Editing a nanobody against a ROS/MUCR transcriptional regulator

The target is a ROS/MUCR transcriptional regulator protein from Mesorhizobium: MNPKRSVQNDHIICLEDGKKFKSLKRHLTTHHGLTPDAYRAKWKLSFDYPMVAPAYAAARSTLAKKIGLGRKAEAPKPVKSGRRKAA

The starting binder is a nanobody, numbered sequentially along its chain: QVQLQESGGGLVQPGGSLRLSCAASGSIFEELIMGWYRQDPGKGRELVALINSDGGANYAGSVKGRFTISRDNAKNTVYLEMSSLKPEDTAVYYCNAVARSRGYGAQHFWGQGTQVTVSS

A model of the two together, with the target as the first chain:
């Protein structure tokens, strides 16, 4: 199965369990113990594979472009600051 | 069904090293995504390291540069080389195997866990 098909306009399908989300980060850290970077590596996804469905990311990208933050500079978080990682 | 058997845990002093091993059976090993998780009592499991089917590895930030995951497909075994161990590395370490699905969602298998204790 092509993992890129897991990204739809209004949701992203979690490859761990098949469930649909608007945003994956909290689900991954809370329910699977995975950071976004670990999830991308696990499933051989590109480093810029989205954590937020396109419909919602487009609104953020538009705002970021207006204030000088490029759309390509979206904030994927290889962060340990998720709720589970902070524990 | 995949069966996983961990070994190599134990007591070690800070700064010490351990090598964990996990032998897998019951599936085509080279197709599995393998990983190590750890768990403190009363907390959820967190990823320590993973190695996908093509050998690509990823690490938790807290262990990068100290731990190395590797796999030997001929022996159906995944390893975790742990060095520069710290007291905060103390946990039960679990081997994980993931079988890919044609659709979405995956099947996860877990070992029994092996205790690693870092204490002076």
């Amino acid at each position: 199965m092509n993992p890129k098909r897991s990204v739809q306009n209004d949701h992203i399908i979690c490859l761990e369990d098949g469930k649909k989300f608007k945003s994956l980060k909290r689900h991954l850290t809370t329910h699977h113990g995975l950071t976004p970077d670990a999830y991308r590596a696990k499933w051989k996804l590109s480093f810029d594979y989205p954590m937020v469905a396109p419909a919602y990311a487009a609104a953020r990208s538009t705002l970021a472009k207006k204030i000088g933050l490029g759309r390509k500079a979206e904030a994927p978080k290889p962060v340990k600051s998720g709720r589970r990682k902070a524990a | 069904q995949v069966q996983l058997q961990e070994s190599g845990g134990g007591l070690v002093q800070p700064g010490g090293s351990l090598r964990l091993s996990c032998a897998a059976s019951g599936s085509i090993f080279e197709e599995l995504i393998m990983g190590w998780y750890r768990q403190d009592p009363g907390k959820g499991r967190e990823l320590v390291a993973l190695i996908n089917s093509d050998g690509g590895a990823n690490y938790a930030g807290s262990v990068k540069g100290r731990f190395t995951i590797s796999r030997d497909n001929a022996k159906n075994t995944v390893y975790l080389e742990m060095s520069s161990l710290k007291p905060e590395d103390t946990a039960v370490y679990y081997c994980n195997a993931v079988a890919r699905s044609r659709g979405y969602g995956a099947q996860h298998f877990w070992g029994q866990g092996t205790q690693v204790t870092v204490s002076s």

All structures and binding effects described here are computed predictions rather than measurements.

In the first step, N58→Y and A99→R in the binder are predicted to strengthen binding greatly. N58, in CDR2, lies against the target's helical A38 and A41. Tyrosine keeps those contacts and extends to D37, plausibly because a broad ring covers small side chains well. R99, in CDR3, finds no stable partner, like the alanine before it. The binder's N52 also shifts its hydrogen bond from the backbone of target A41 to that of K42. The contacts point toward the ring, but the edits are not tested apart. Both enter the best design so far.

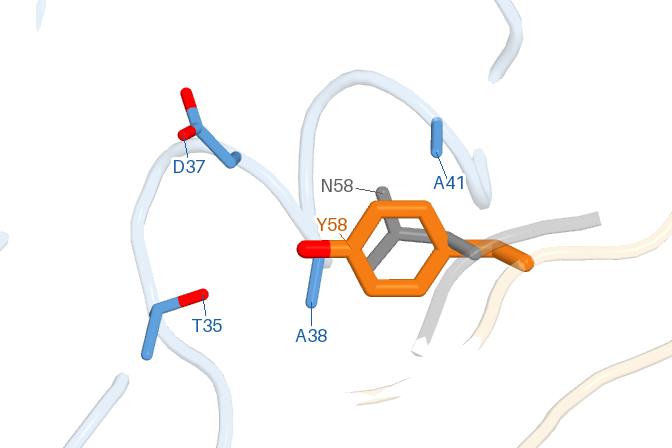
Binder edit N58→Y beside target T35, D37, A38 and A41, with the old side chain gray, the new one orange and target residues blue. Here and below, any dashes link polar atoms that lie close in one sampled model; the text goes by what most predictions agree on, which may be fewer bonds.

With R100→L in CDR3, predicted binding weakens. Both side chains rest against the target's W43, and the variant even adds hydrogen bonds from binder N52 and A106 to the target's backbone. The contacts therefore do not explain the loss, although arginine's positive charge may suit the tryptophan ring better than a purely aliphatic group. R100 stays.

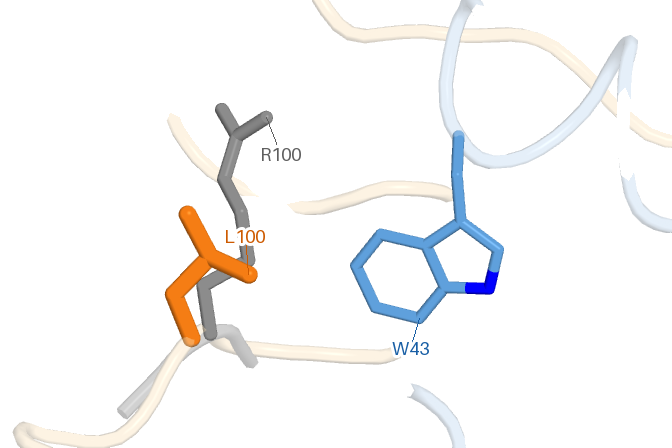
Binder edit R100→L beside target W43.

Applied to the best design so far, Y58→F is predicted to be neutral for binding. Phenylalanine covers the same target residues, D37, A38 and A41. This suggests that whatever the position contributes comes from the ring, with little help from the hydroxyl. Y58 is retained.

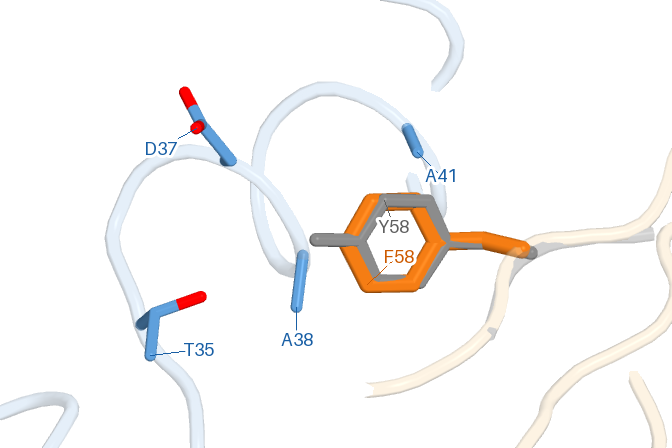
Binder edit Y58→F beside target T35, D37, A38 and A41.

V98→A in the binder's CDR3 strengthens predicted binding. Valine sits against the target's W43, whereas alanine only grazes K42. Meanwhile, binder A106 gains a backbone hydrogen bond with target L15. Removing a branched side chain may let the loop settle more comfortably, repaying the lost packing. A98 joins the best design so far.

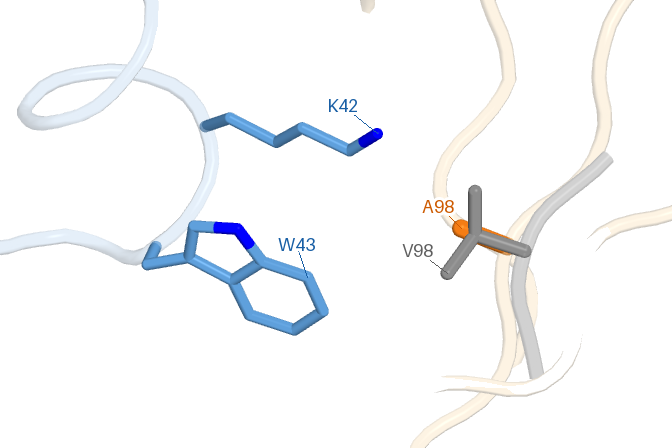
Binder edit V98→A beside target K42 and W43.

With I33→N in CDR1, predicted binding weakens sharply. Isoleucine lies against the target's K42 and W43, where the lysine's hydrocarbon stem and the indole ring offer a nonpolar surface. A polar amide is probably a poor match for it, but the variant cannot be placed reliably on the target, so its contacts are unknown. I33 stays.

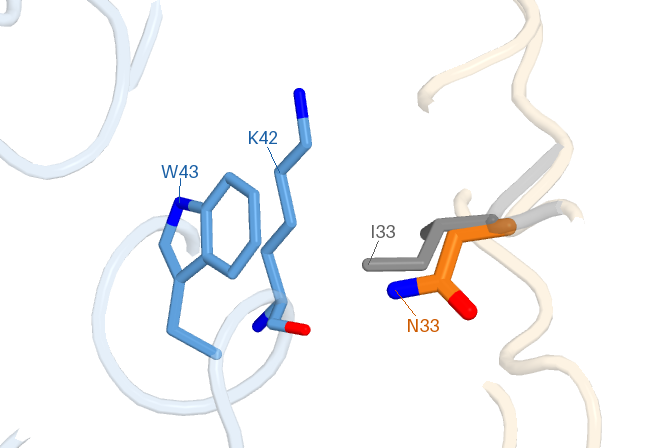
Binder edit I33→N beside target K42 and W43, with the variant laid onto the earlier design's pose.

Applied together, I33→Q and A106→V are predicted to be highly detrimental to binding. Again no dependable pose emerges. Glutamine puts another amide in place of the isoleucine. Valine adds branching in CDR3, where A106 touches target W43 and pairs its backbone with target L15 and E16. Either edit could be responsible, and neither is kept.

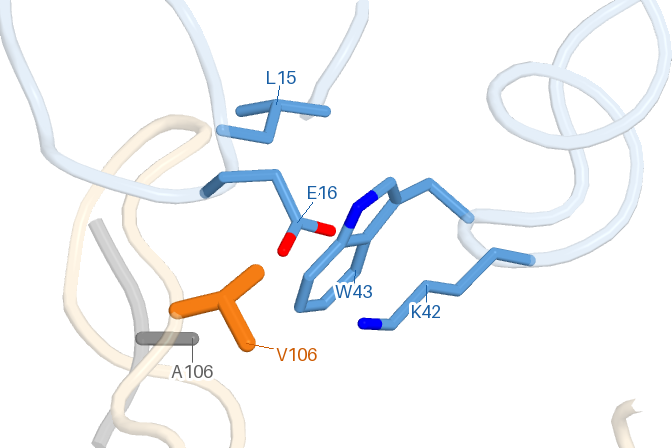
Binder edit A106→V beside target L15, E16, K42 and W43, with the variant laid onto the earlier design's pose.

N52→H in the binder's CDR2 is predicted to strengthen binding. Asparagine hydrogen-bonds to the backbone of target A41 and leans on K44. Histidine keeps both contacts, and also bonds to the backbone of K42 and packs against that residue. Its compact, polar ring seems well suited to the end of this target helix, where backbone groups are available. H52 is carried into the best design so far.

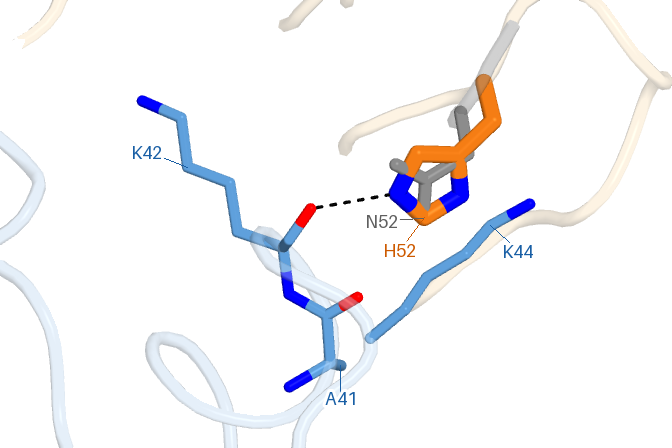
Binder edit N52→H beside target A41, K42 and K44.

With I33→N, now in the presence of H52, predicted binding again falls steeply. This time there is a pose to inspect. Asparagine forms a hydrogen bond to the backbone of target K42 but gives up the packing on K42 and W43, and binder H52 loses its own packing on K42. The new bond appears to be a poor exchange for nonpolar contact. The edit is dropped.

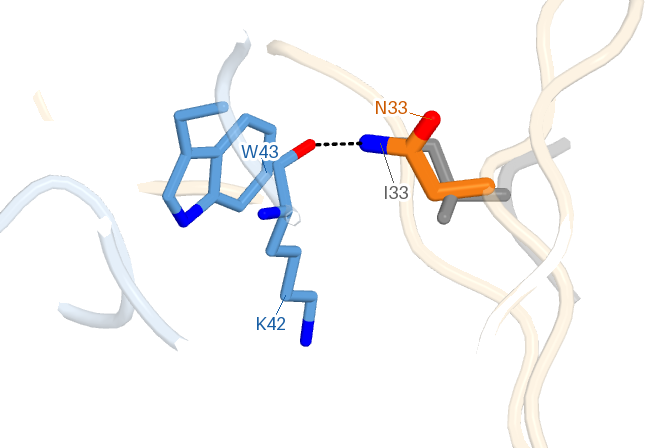
Binder edit I33→N beside target K42 and W43.

Applied to this binder, Y104→F in CDR3 is predicted to be neutral. Tyrosine spreads across the target's M1, R5, S6, I13 and L15 and hydrogen-bonds to the backbone of R5. Phenylalanine preserves the packing without that bond, which therefore seems to add little. Y104 remains.

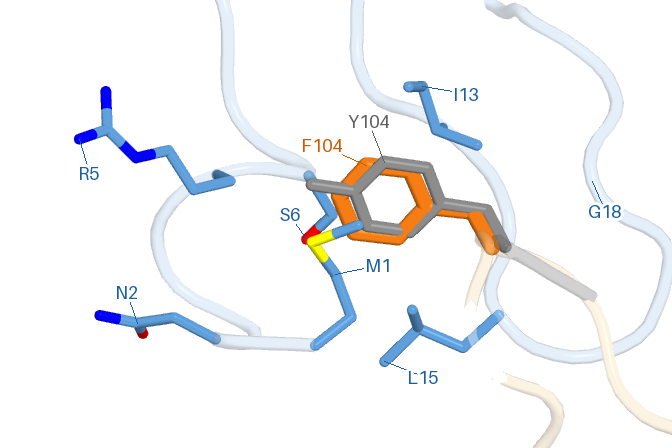
Binder edit Y104→F beside target M1, R5, S6, I13 and L15.

H108→Y in the binder's CDR3 greatly weakens predicted binding. Histidine hydrogen-bonds to both the side chain and the backbone of target E16, while tyrosine merely brushes E16 and the target's H32. The binder's framework Y37 also loses its hydrogen bond to target K42, although binder G105 gains a backbone bond with target L15. The longer side chain probably cannot present a donor where the glutamate needs it. H108 stays.

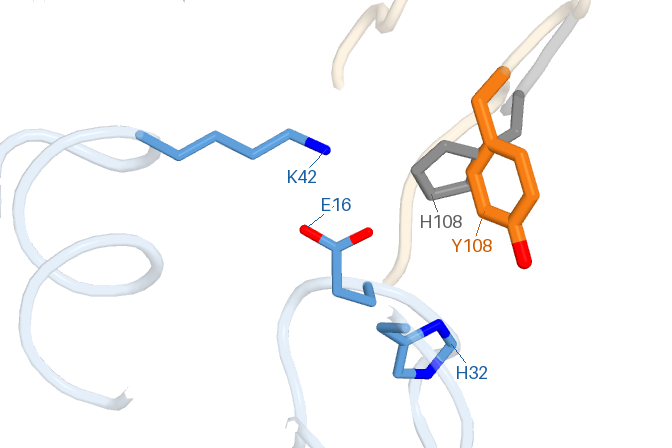
Binder edit H108→Y beside target E16, H32 and K42.

With D54→E and R100→L together, predicted binding weakens. In CDR2, glutamate maintains the salt bridge that aspartate makes to the target's K44. L100 now reaches target M1, P3 and L15 as well as W43, yet the wider contact brings no net benefit. Since R100→L is unfavorable alone, it may account for the decline, and the effect of D54→E remains unresolved. Neither is adopted.

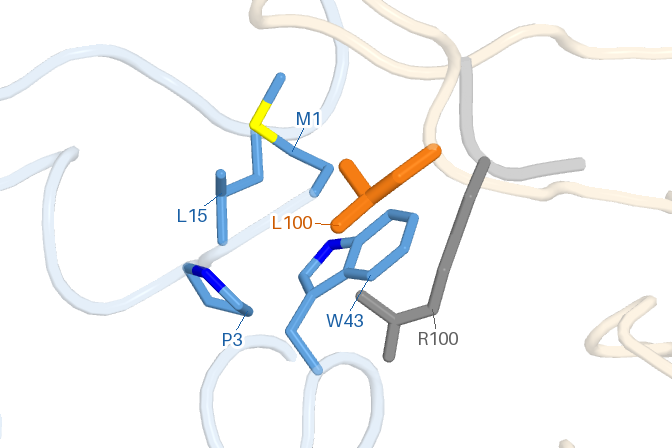
Binder edit R100→L beside target M1, P3, L15 and W43.

Applied to the best design so far, Y104→Q is predicted to be neutral for binding. Glutamine abandons the tyrosine's whole patch, including the bond to target R5, and rests on the target's G18 instead. That so much contact can go at so little cost suggests that this patch is not a main support of the interface. The design keeps Y104.

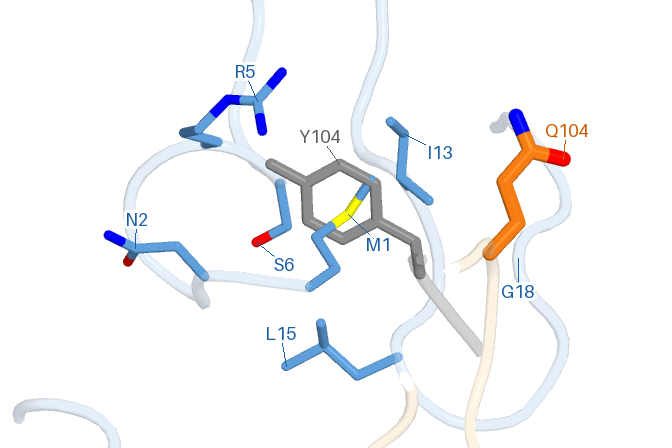
Binder edit Y104→Q beside target M1, R5, S6, I13, L15 and G18.

H52→Y in the binder is predicted to weaken binding severely. Like histidine, tyrosine hydrogen-bonds to the backbone of target A41 and K42 and lies against K42 and K44, so the contacts leave the result unexplained. One possibility is that the larger ring makes the same interactions with poorer geometry. H52 is retained.

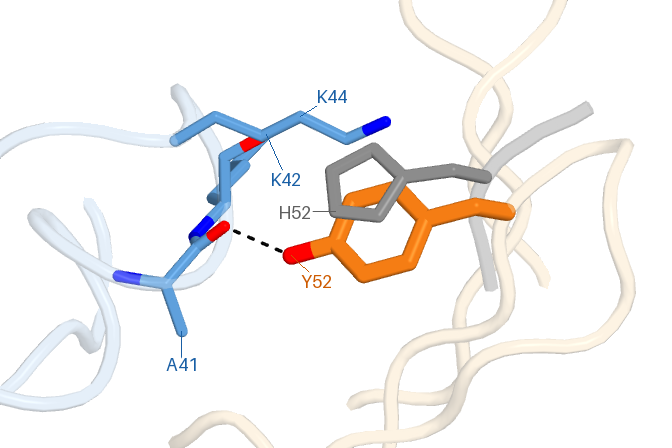
Binder edit H52→Y beside target A41, K42 and K44.

With H52→W and G105→F, predicted binding drops markedly. Tryptophan packs on target A41, K42 and K44 but keeps only the backbone bond to K42. In CDR3, glycine lightly skirts the target's M1 and the stretch from C14 to G18, while phenylalanine presses on D17 and G18. Several other binder contacts disappear: I33 with target K42, Y58 with target D37, and the backbone bond of A106 with target E16. The added bulk may displace the binder, though the blame cannot be divided between the edits. Both are discarded.

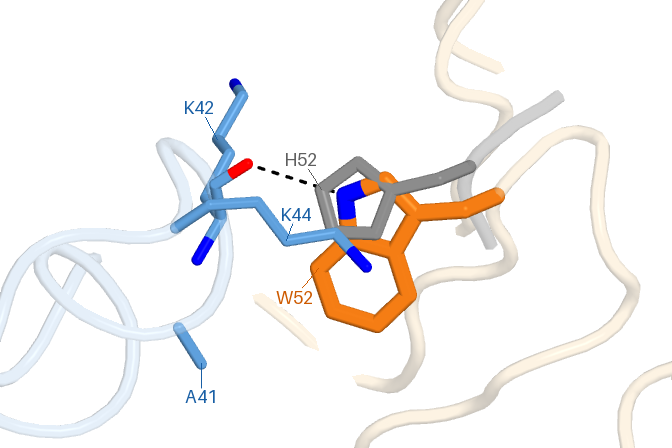
Binder edit H52→W beside target A41, K42 and K44.

Applied together, I33→G and Y104→L are predicted to be strongly detrimental to binding. Glycine has no side chain to cover target K42 and W43, and binder H52 again loses its packing on K42. Leucine retains only target M1 and I13 from the tyrosine's patch. Given the tolerance of position 104 in earlier steps, the missing isoleucine is the likelier cause. Neither edit is kept.

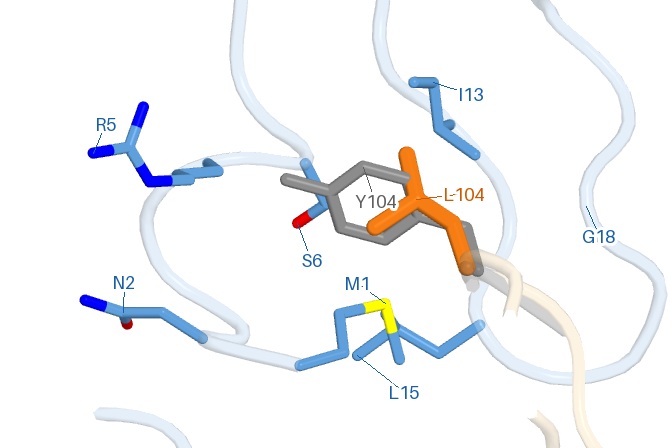
Binder edit Y104→L beside target M1, R5, S6, I13 and L15.

I33→P and L50→F in the binder weaken predicted binding. Proline keeps contact with target K42 but not W43, which the binder's L32 now touches. In CDR2, L50 rests on target K42, and phenylalanine adds A41. Keeping both positions nonpolar may be why the loss is smaller than in the earlier edits of I33, but the separate effects are unknown. I33 and L50 stay.

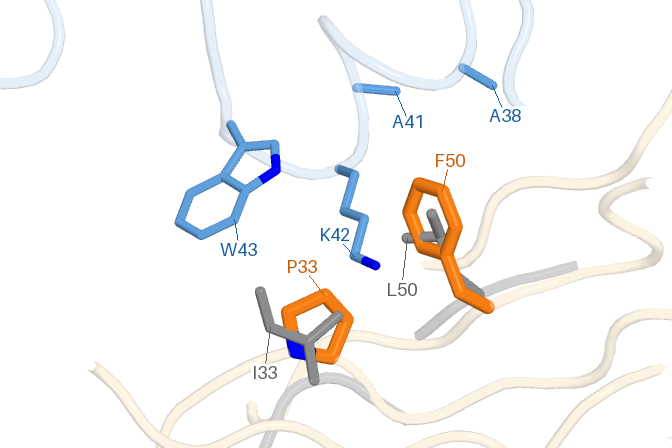
Binder edits I33→P and L50→F beside target A38, A41, K42 and W43.

With L50→E, predicted binding weakens greatly. Glutamate still lies against target K42 and adds a hydrogen bond to its backbone, but forms no salt bridge with it. An acid next to a lysine can look attractive, yet here it probably pays for shedding water without a matching charge in reach. The leucine is kept.

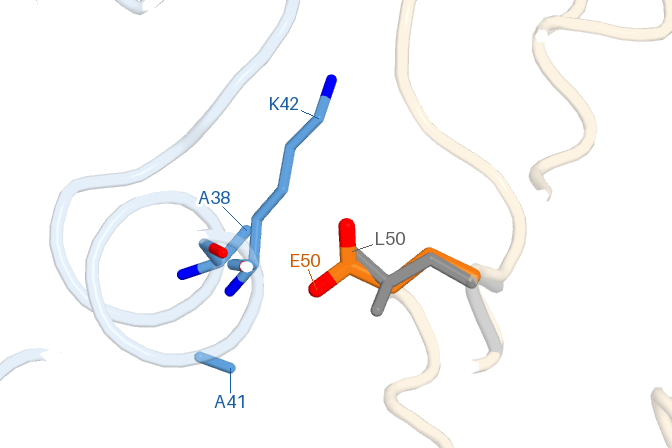
Binder edit L50→E beside target A38, A41 and K42.

Applied to this binder, G103→L and Y104→T are predicted to be neutral as a pair. Position 103 only grazes target M1 before and after, and threonine reduces the tyrosine's broad contact to a similar light touch. Elsewhere, binder S101 gains a backbone bond with target M1, and binder H108 packs on target E16. These gains may offset a loss, or the tip of CDR3 may simply matter little. The best design so far is unchanged.

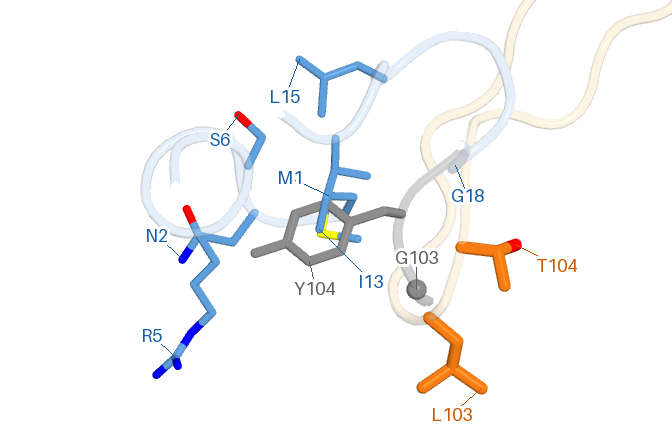
Binder edits G103→L and Y104→T beside target M1, R5, S6, I13 and L15.

I33→Y and L50→Y in the binder are predicted to weaken binding substantially. Y33 touches target W43 but no longer K42, while Y50 rests on K42 as leucine does. The two rings may crowd a surface that aliphatic side chains fit well, although neither edit is tested alone. Both are set aside.

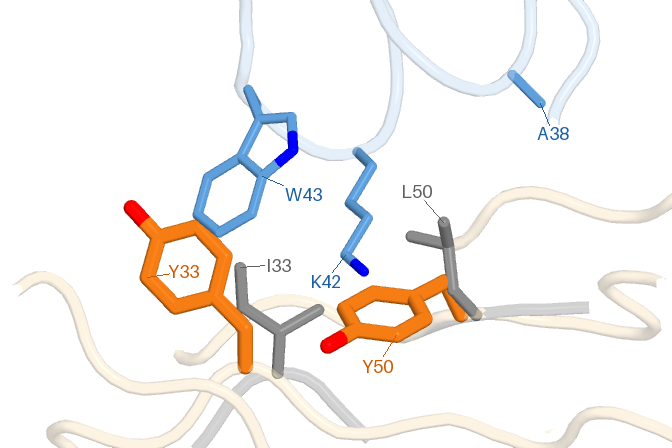
Binder edits I33→Y and L50→Y beside target A38, K42 and W43.

The best design overall carries N52→H, N58→Y, V98→A and A99→R. It has a confidently modelled interface and is predicted to bind far better than the starting nanobody: QVQLQESGGGLVQPGGSLRLSCAASGSIFEELIMGWYRQDPGKGRELVALIHSDGGAYYAGSVKGRFTISRDNAKNTVYLEMSSLKPEDTAVYYCNAARRSRGYGAQHFWGQGTQVTVSS

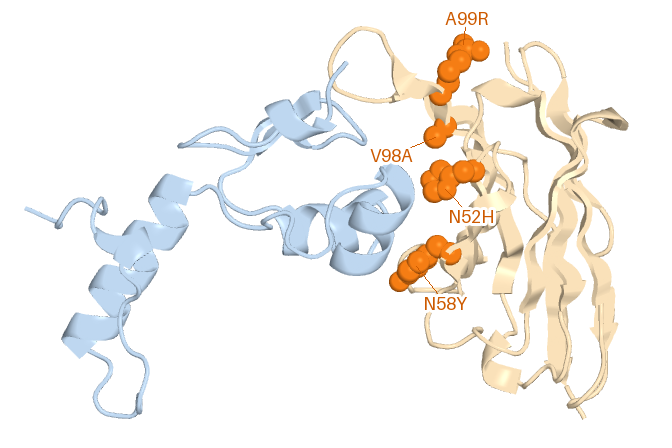
The whole final complex, with the target pale blue, the binder pale orange and the side chains that differ from the start shown as orange spheres.

The predictions favor a binder that fits closely around the target's A41 to K44 and holds on to E16. They call for aliphatic side chains at binder position 33, against target K42 and W43, and at position 50, against K42. Histidine is preferred at 52, for the backbone of target A41 and K42, and at 108, for target E16. Arginine at 100 and a small residue at 98 suit the region near target W43. Either tyrosine or phenylalanine serves at 58, over target D37, A38 and A41, though its benefit is seen only together with R99. The final design also retains the salt bridge from D54 to target K44, the backbone bonds from A106 to target L15 and E16, and framework contacts from Y37 and L47, none of which is probed alone.

The predictions disfavor an amide at binder position 33, an acid at 50, leucine at 100 and larger rings at 52 or 108. Position 104 accepts quite different side chains despite its broad footprint. On this target, extra contacts or hydrogen bonds are not in themselves expected to help, especially when they come at the cost of the nonpolar fit around K42 and W43.